Q: What surface does this minibinder cover on its target, a putative acetyltransferase from Permianibacter?

The target sequence is: MSGRFPDLQIRPWQQADGPACQQLIVSVLKEYGLTPDLDGVDADMLNVDQHYRQAGGEFFVVYRGEELLGTAGFVGLDAQRCELRKMYLAPSARGLGLGRHLLQLIMMQAKTAGYLQMQLETASVLKEAIRLYEQNGFTPSCQALHTDRCDRVYQRTLNEWNA

The 74-residue starting design is: NVELEFEIESDEENPDLEKVKEEFKKFKEKMKKKKGLSEDEAFEKLVEFLMKKLKKLKKKGIKFRREFRLRYNQ

A: It covers one face of a target helix, the edge of a neighbouring strand and nearby loops. The binder's second helix lies against the target helix from Arg100 to Thr112, while its second strand pairs with the target backbone at Leu8 and Ile10. All structures and binding outcomes here are predictions, not measurements.

Q: Take that as the working design, to be replaced whenever a mutant beats it. Could V2H cost the binder some of its grip?

A: Yes, the predicted grip loosens greatly. Val2, on the binder's first strand, rests against target His101. With histidine there, no reliable binding arrangement emerges, so a poor fit for the larger, more polar side chain is only an inference.

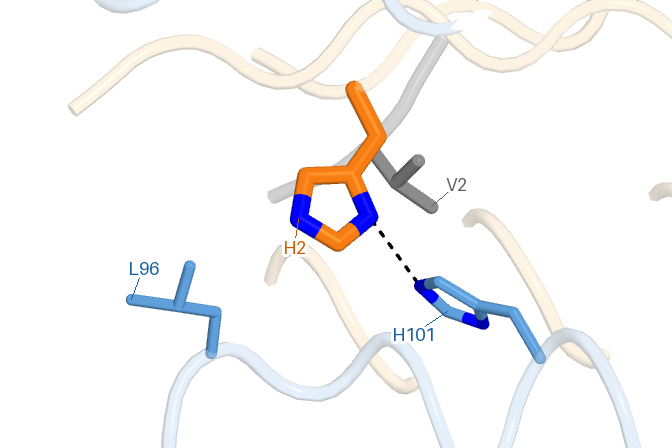
V2H beside target Leu96 and His101, with the old side chain gray, the new one orange and target residues blue. Each close-up shows one of several predicted models, with close polar atoms joined by dashes; the description keeps to bonds found in a majority of the models.

Q: Would F43L outcompete the working design for the target?

A: No, it is predicted to lose by a wide margin. Phe43, on the binder's second helix, lies against target His101 and Gln104. Leucine is also hydrophobic, yet the mutant's placement becomes uncertain, suggesting that greasiness alone cannot replace the flat ring.

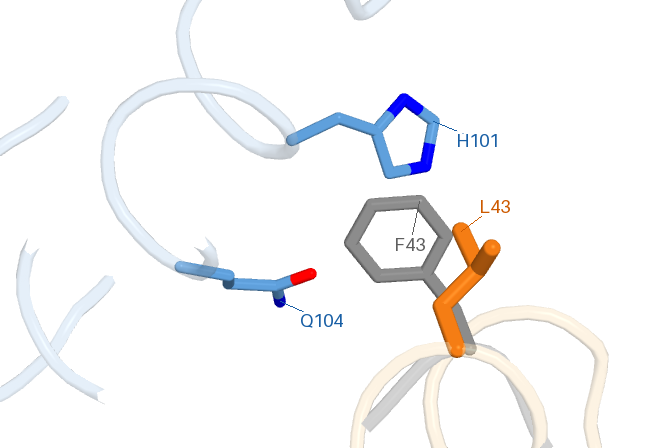
F43L laid onto the earlier design's pose, near target His101 and Gln104.

Q: Rank F43E against the working design: which binds more strongly?

A: The working design, by far, in the predictions. Glutamate hydrogen-bonds to target His101 but gives up the ring's packing against His101 and Gln104, and other contacts shift. The polar bond seems a poor trade, perhaps because partly burying a charge is costly.

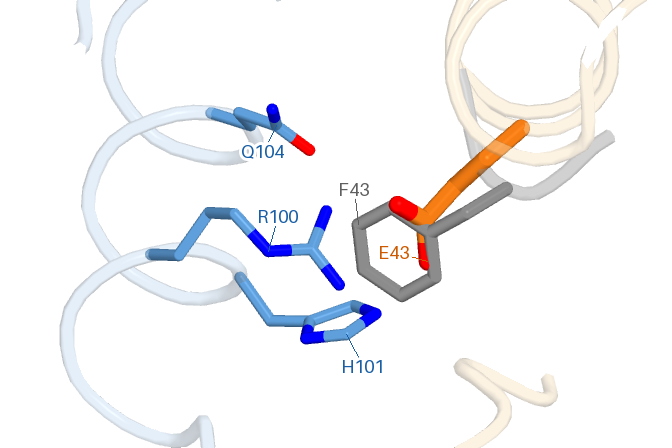
F43E with target Arg100, His101 and Gln104.

Q: Is E44H bad news for binding?

A: No, the predicted news is neutral. Glu44, on the binder's second helix, touches target Trp161; histidine keeps that contact and also reaches target Met108. The extra reach brings no clear benefit, so the change is not kept.

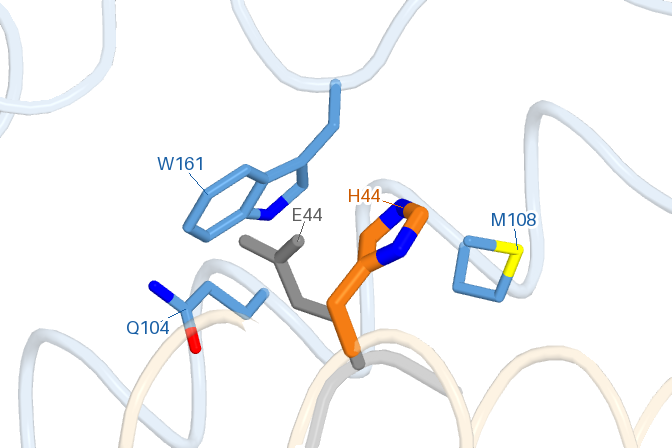
E44H with target Gln104, Met108 and Trp161.

Q: Could F43Y/E67Q weaken the binder's hold?

A: Yes, the modelled hold is far weaker. Tyrosine adds a hydroxyl to the ring facing target His101 and Gln104. Glutamine removes the charge of binder Glu67, a strand residue that hydrogen-bonds to target Gln9 and touches Arg11. The mutant has no dependable placement, and the two effects cannot be separated.

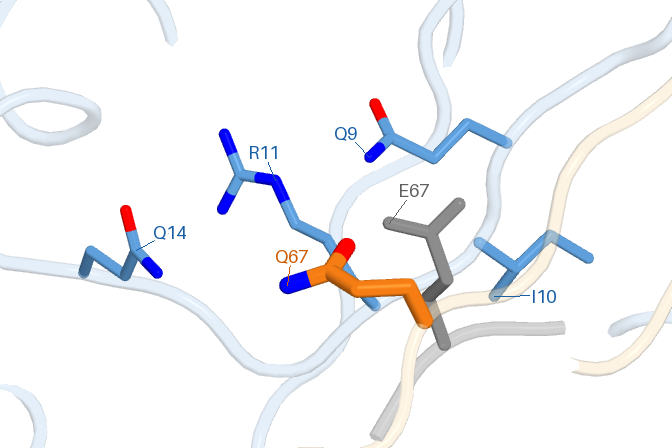
E67Q laid onto the earlier design's pose, near target Gln9, Ile10, Arg11 and Gln14.

Q: Would M51F beat the working design in a contest for the target?

A: Yes, it is expected to. Met51, on the binder's second helix, touches target Leu105, Gln109 and Thr112. Phenylalanine retains these and adds Met108, so the ring may fit this partly hydrophobic patch more fully. M51F is carried forward.

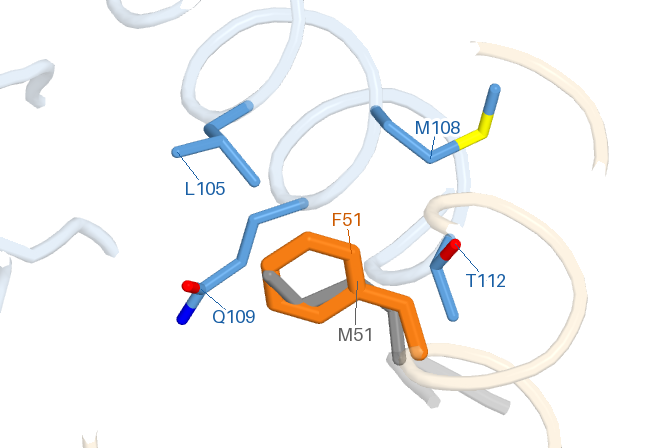
M51F with target Leu105, Met108, Gln109 and Thr112.

Q: Which binds more strongly, D40P/F43I or the working design?

A: The working design is predicted to be far stronger. Proline removes binder Asp40's charge, which pairs with target Arg100, and isoleucine replaces the ring against target His101 and Gln104. Either could matter, and the mutant cannot be placed with confidence.

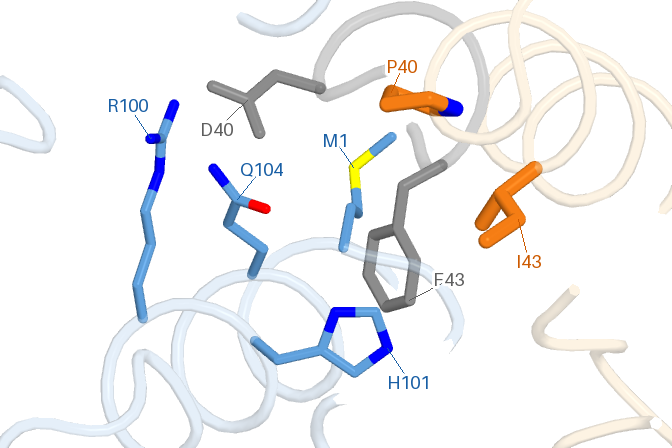
D40P/F43I with target Met1, Arg100, His101 and Gln104.

Q: Does F43S spell trouble for binding?

A: Yes, predicted binding suffers badly, and no trustworthy complex emerges. Small, polar serine presumably cannot cover target His101 and Gln104 as phenylalanine does. Together with leucine and glutamate, it suggests that the ring's size and shape matter.

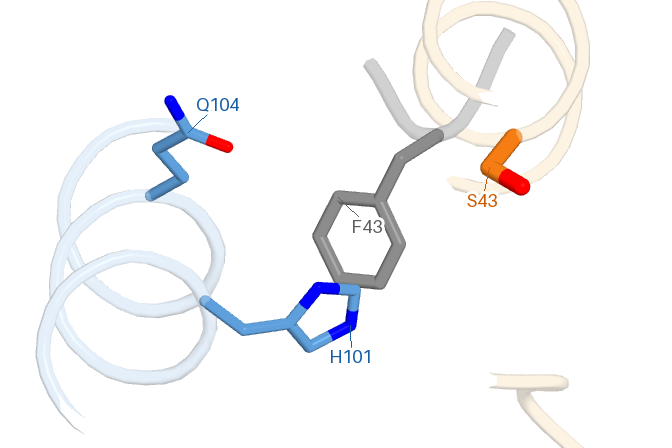
F43S with target His101 and Gln104.

Q: Could V47L cost the binder some grip?

A: No, the computed grip tightens. In the working design, binder Val47 sits between Phe43 and Phe51 on the same helix face, touching target Leu105 and Met108. Leucine also reaches target Gln104, although binder Phe68 loses touch with target Phe60. Its longer reach and greater liking for helices may both help. V47L is kept.

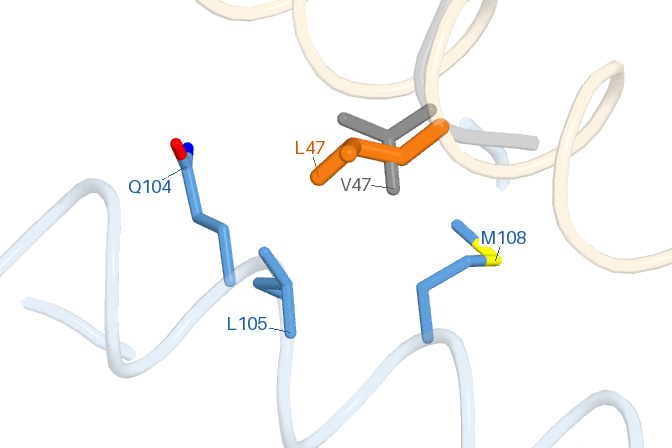
V47L with target Gln104, Leu105 and Met108.

Q: Would E48L/Q74R outcompete the working design?

A: Plausibly not; the predictions have them evenly matched. Leucine keeps binder Glu48's contact with target Met108 and adds Ala163. At the binder's tail, Gln74 touches target Phe5, whereas arginine finds no lasting partner. The effects may cancel or both be small, and neither change is kept.

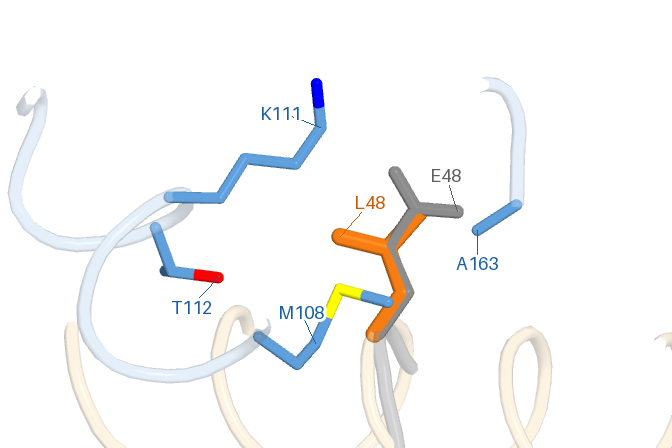
E48L with target Met108, Lys111, Thr112 and Ala163.

Q: How does L70F/Y72W rank against the working design?

A: The working design is predicted to bind more strongly. Both changes enlarge side chains on the binder's second strand. Phe70 keeps leucine's contacts and adds target Leu98, His101 and Leu105. Trp72 hydrogen-bonds to the backbone of target Leu96 but loses tyrosine's bonds to target His101 and the Leu98 backbone. That loss may outweigh the added packing, though neither change is isolated.

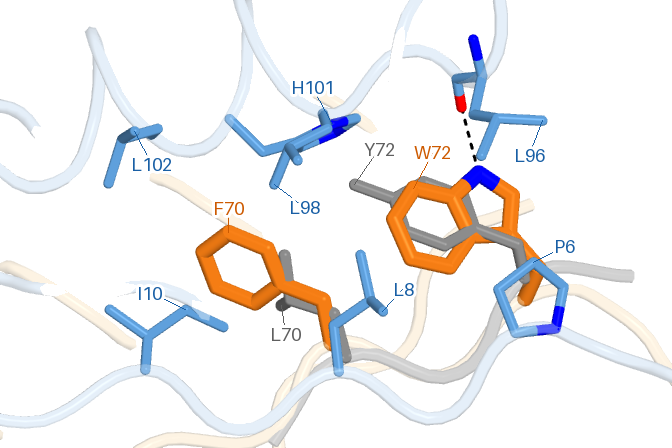
L70F/Y72W with target residues including Leu8, Ile10, Leu96, Leu98 and His101.

Q: Plainly put, is D40G/F51L bad for binding?

A: Yes, modelled binding falls steeply. Gly40 trades aspartate's salt bridge with target Arg100 for a backbone hydrogen bond to target Gln104, while binder Glu39 takes over the bridge. Leu51 retains target Met108 and Gln109 but loses Leu105 and Thr112. Reduced packing or glycine's tendency to loosen helices could be responsible.

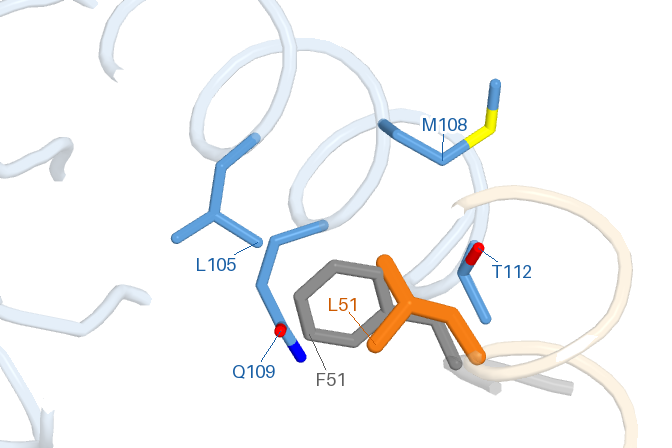
F51L with target Leu105, Met108, Gln109 and Thr112.

Q: Could E48R/E67Y loosen the binder's grip?

A: Yes, it is predicted to loosen. Binder Arg48 still touches target Met108 and gains a hydrogen bond to the Asn162 backbone, but brings positive charge close to target Lys111. Binder Tyr67 lies against target Gln9 and Arg11 without glutamate's hydrogen bond to Gln9. Repulsion or the missing bond could explain the decline.

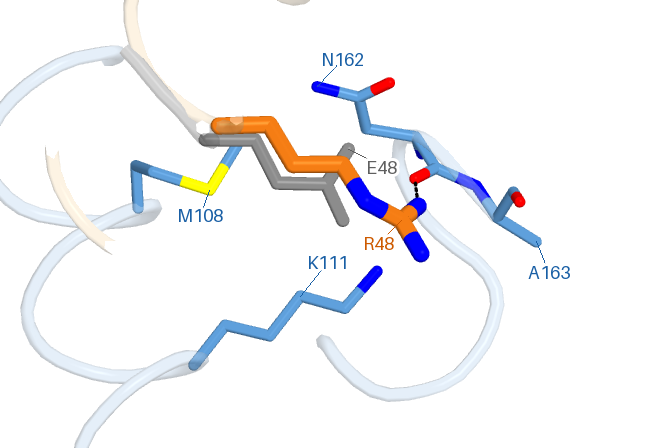
E48R with target Met108, Lys111, Asn162 and Ala163.

Q: Would E44I/R66Y win the target from the working design?

A: Yes, on the predictions it plausibly would. Binder Ile44 replaces glutamate's hydrogen bonds to target Gln104 and Trp161 with packing against both and Ala163. Binder Tyr66 gives up arginine's salt bridge to target Glu58 and hydrogen bond to Gln109, keeps Pro12 and gains Phe60. Binder Phe51 now meets that same target ring, and binder Asp40 hydrogen-bonds to target Gln104. Nonpolar packing may suit these patches better, but the credit belongs to the pair. Both are carried forward.

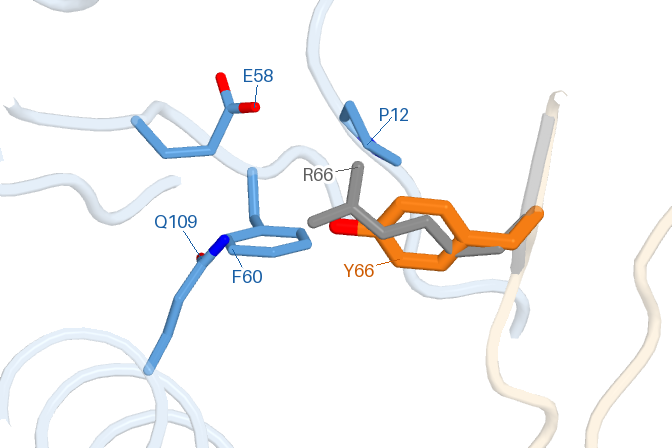
R66Y with target Pro12, Glu58, Phe60 and Gln109.

Q: Rank F51A/Y66F against the working design: which is stronger?

A: Neither; their predicted binding looks equivalent. Binder Phe66 touches target Pro12 and Phe60 just as tyrosine does. Binder Ala51 keeps only target Thr112, losing Phe60, Leu105, Met108 and Gln109. The contacts do not explain why this costs so little, and it cautions against blaming the D40G/F51L result on the missing ring. The working design stays.

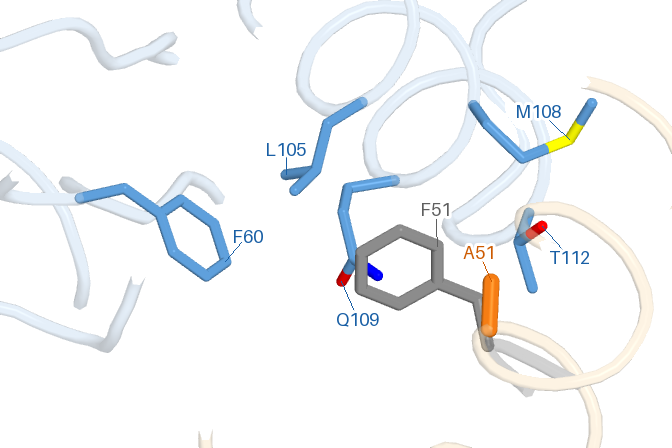
F51A with target Phe60, Leu105, Met108, Gln109 and Thr112.

Q: Is E67D/F68E bad news for binding?

A: Yes, expected binding suffers greatly. Binder Asp67 still hydrogen-bonds to target Gln9, and binder Glu68 preserves the backbone pairing with target Ile10. However, a charge now replaces the ring against target Leu105, and binder Phe51 and Tyr66 both lose target Phe60. An acid in this hydrophobic patch is the likelier cause, though it is not tested alone.

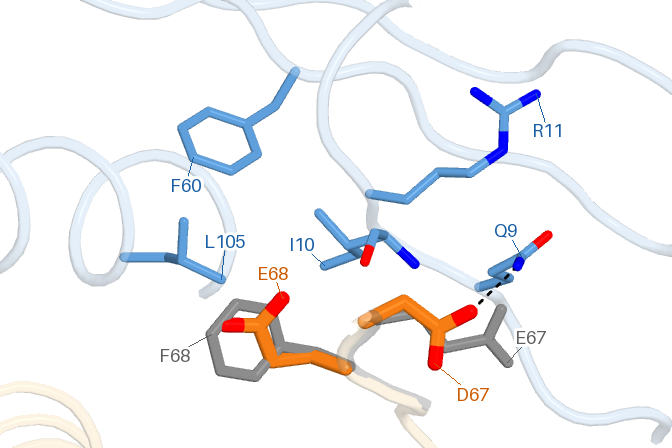
E67D/F68E with target Gln9, Ile10, Arg11, Phe60 and Leu105.

Q: Could E67Y alone cost the binder some grip?

A: No, the predicted grip stays about as before, and the change is not kept. Tyrosine loses the hydrogen bond to target Gln9 but rests against Gln9 and Arg11, while binder Arg69 gains a salt bridge to target Asp7. This points toward E48R in the earlier E48R/E67Y decline, although the working design has since changed.

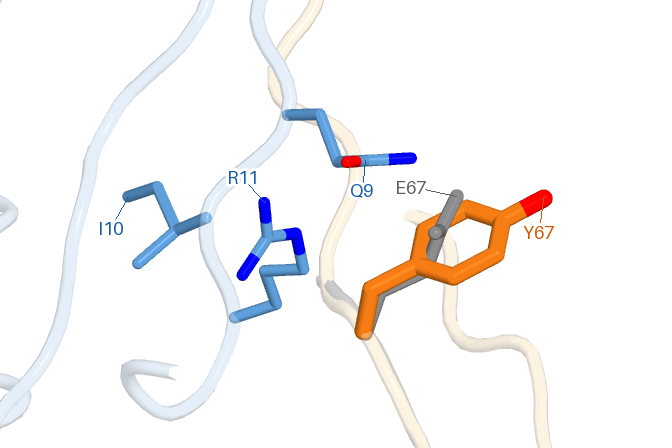
E67Y with target Gln9, Ile10 and Arg11.

Q: Which design comes out best overall?

A: The one carrying E44I/V47L/M51F/R66Y. It is predicted to bind far better than the starting design, with a confidently modelled interface.

Its sequence is: NVELEFEIESDEENPDLEKVKEEFKKFKEKMKKKKGLSEDEAFIKLLEFLFKKLKKLKKKGIKFRYEFRLRYNQ

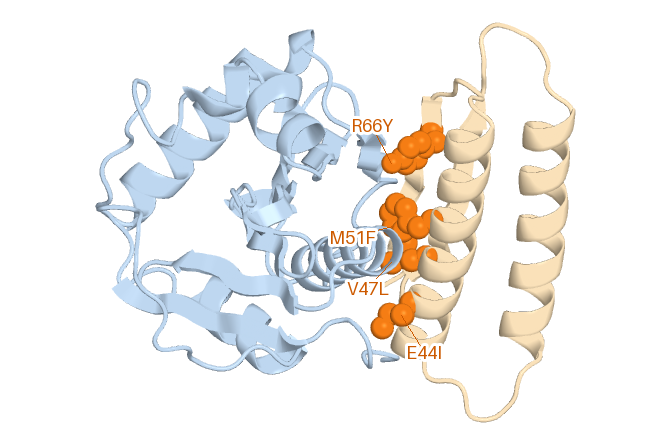
The whole final complex, with the target pale blue, the binder pale orange and the side chains changed by E44I/V47L/M51F/R66Y as orange spheres.

Q: What does this target want from a binder?

A: The predictions favor a hydrophobic helix face beside a paired strand. On the binder's helix, the clearest preference is Phe43 against target His101 and Gln104, since every mutant replacing it fares far worse. Leucine beats valine at binder position 47, over target Leu105 and Met108. Phenylalanine beats methionine at 51, though alanine is tolerated alongside Y66F. Binder Ile44 by target Trp161 and binder Tyr66 by target Pro12 and Phe60 are favored as a pair.

On the binder's strand, the favored design keeps the backbones of Phe68 and Leu70 paired with target Ile10 and Leu8, and Tyr72 hydrogen-bonded to target His101 and the Leu98 backbone. Binder position 67 accepts glutamate or tyrosine.

The predictions argue against histidine in place of binder Val2. With less certainty, because the changes come in pairs, they also disfavor glycine or proline at binder position 40, a positive charge at 48 near target Lys111, an acid at 68, and enlarging 70 and 72 together.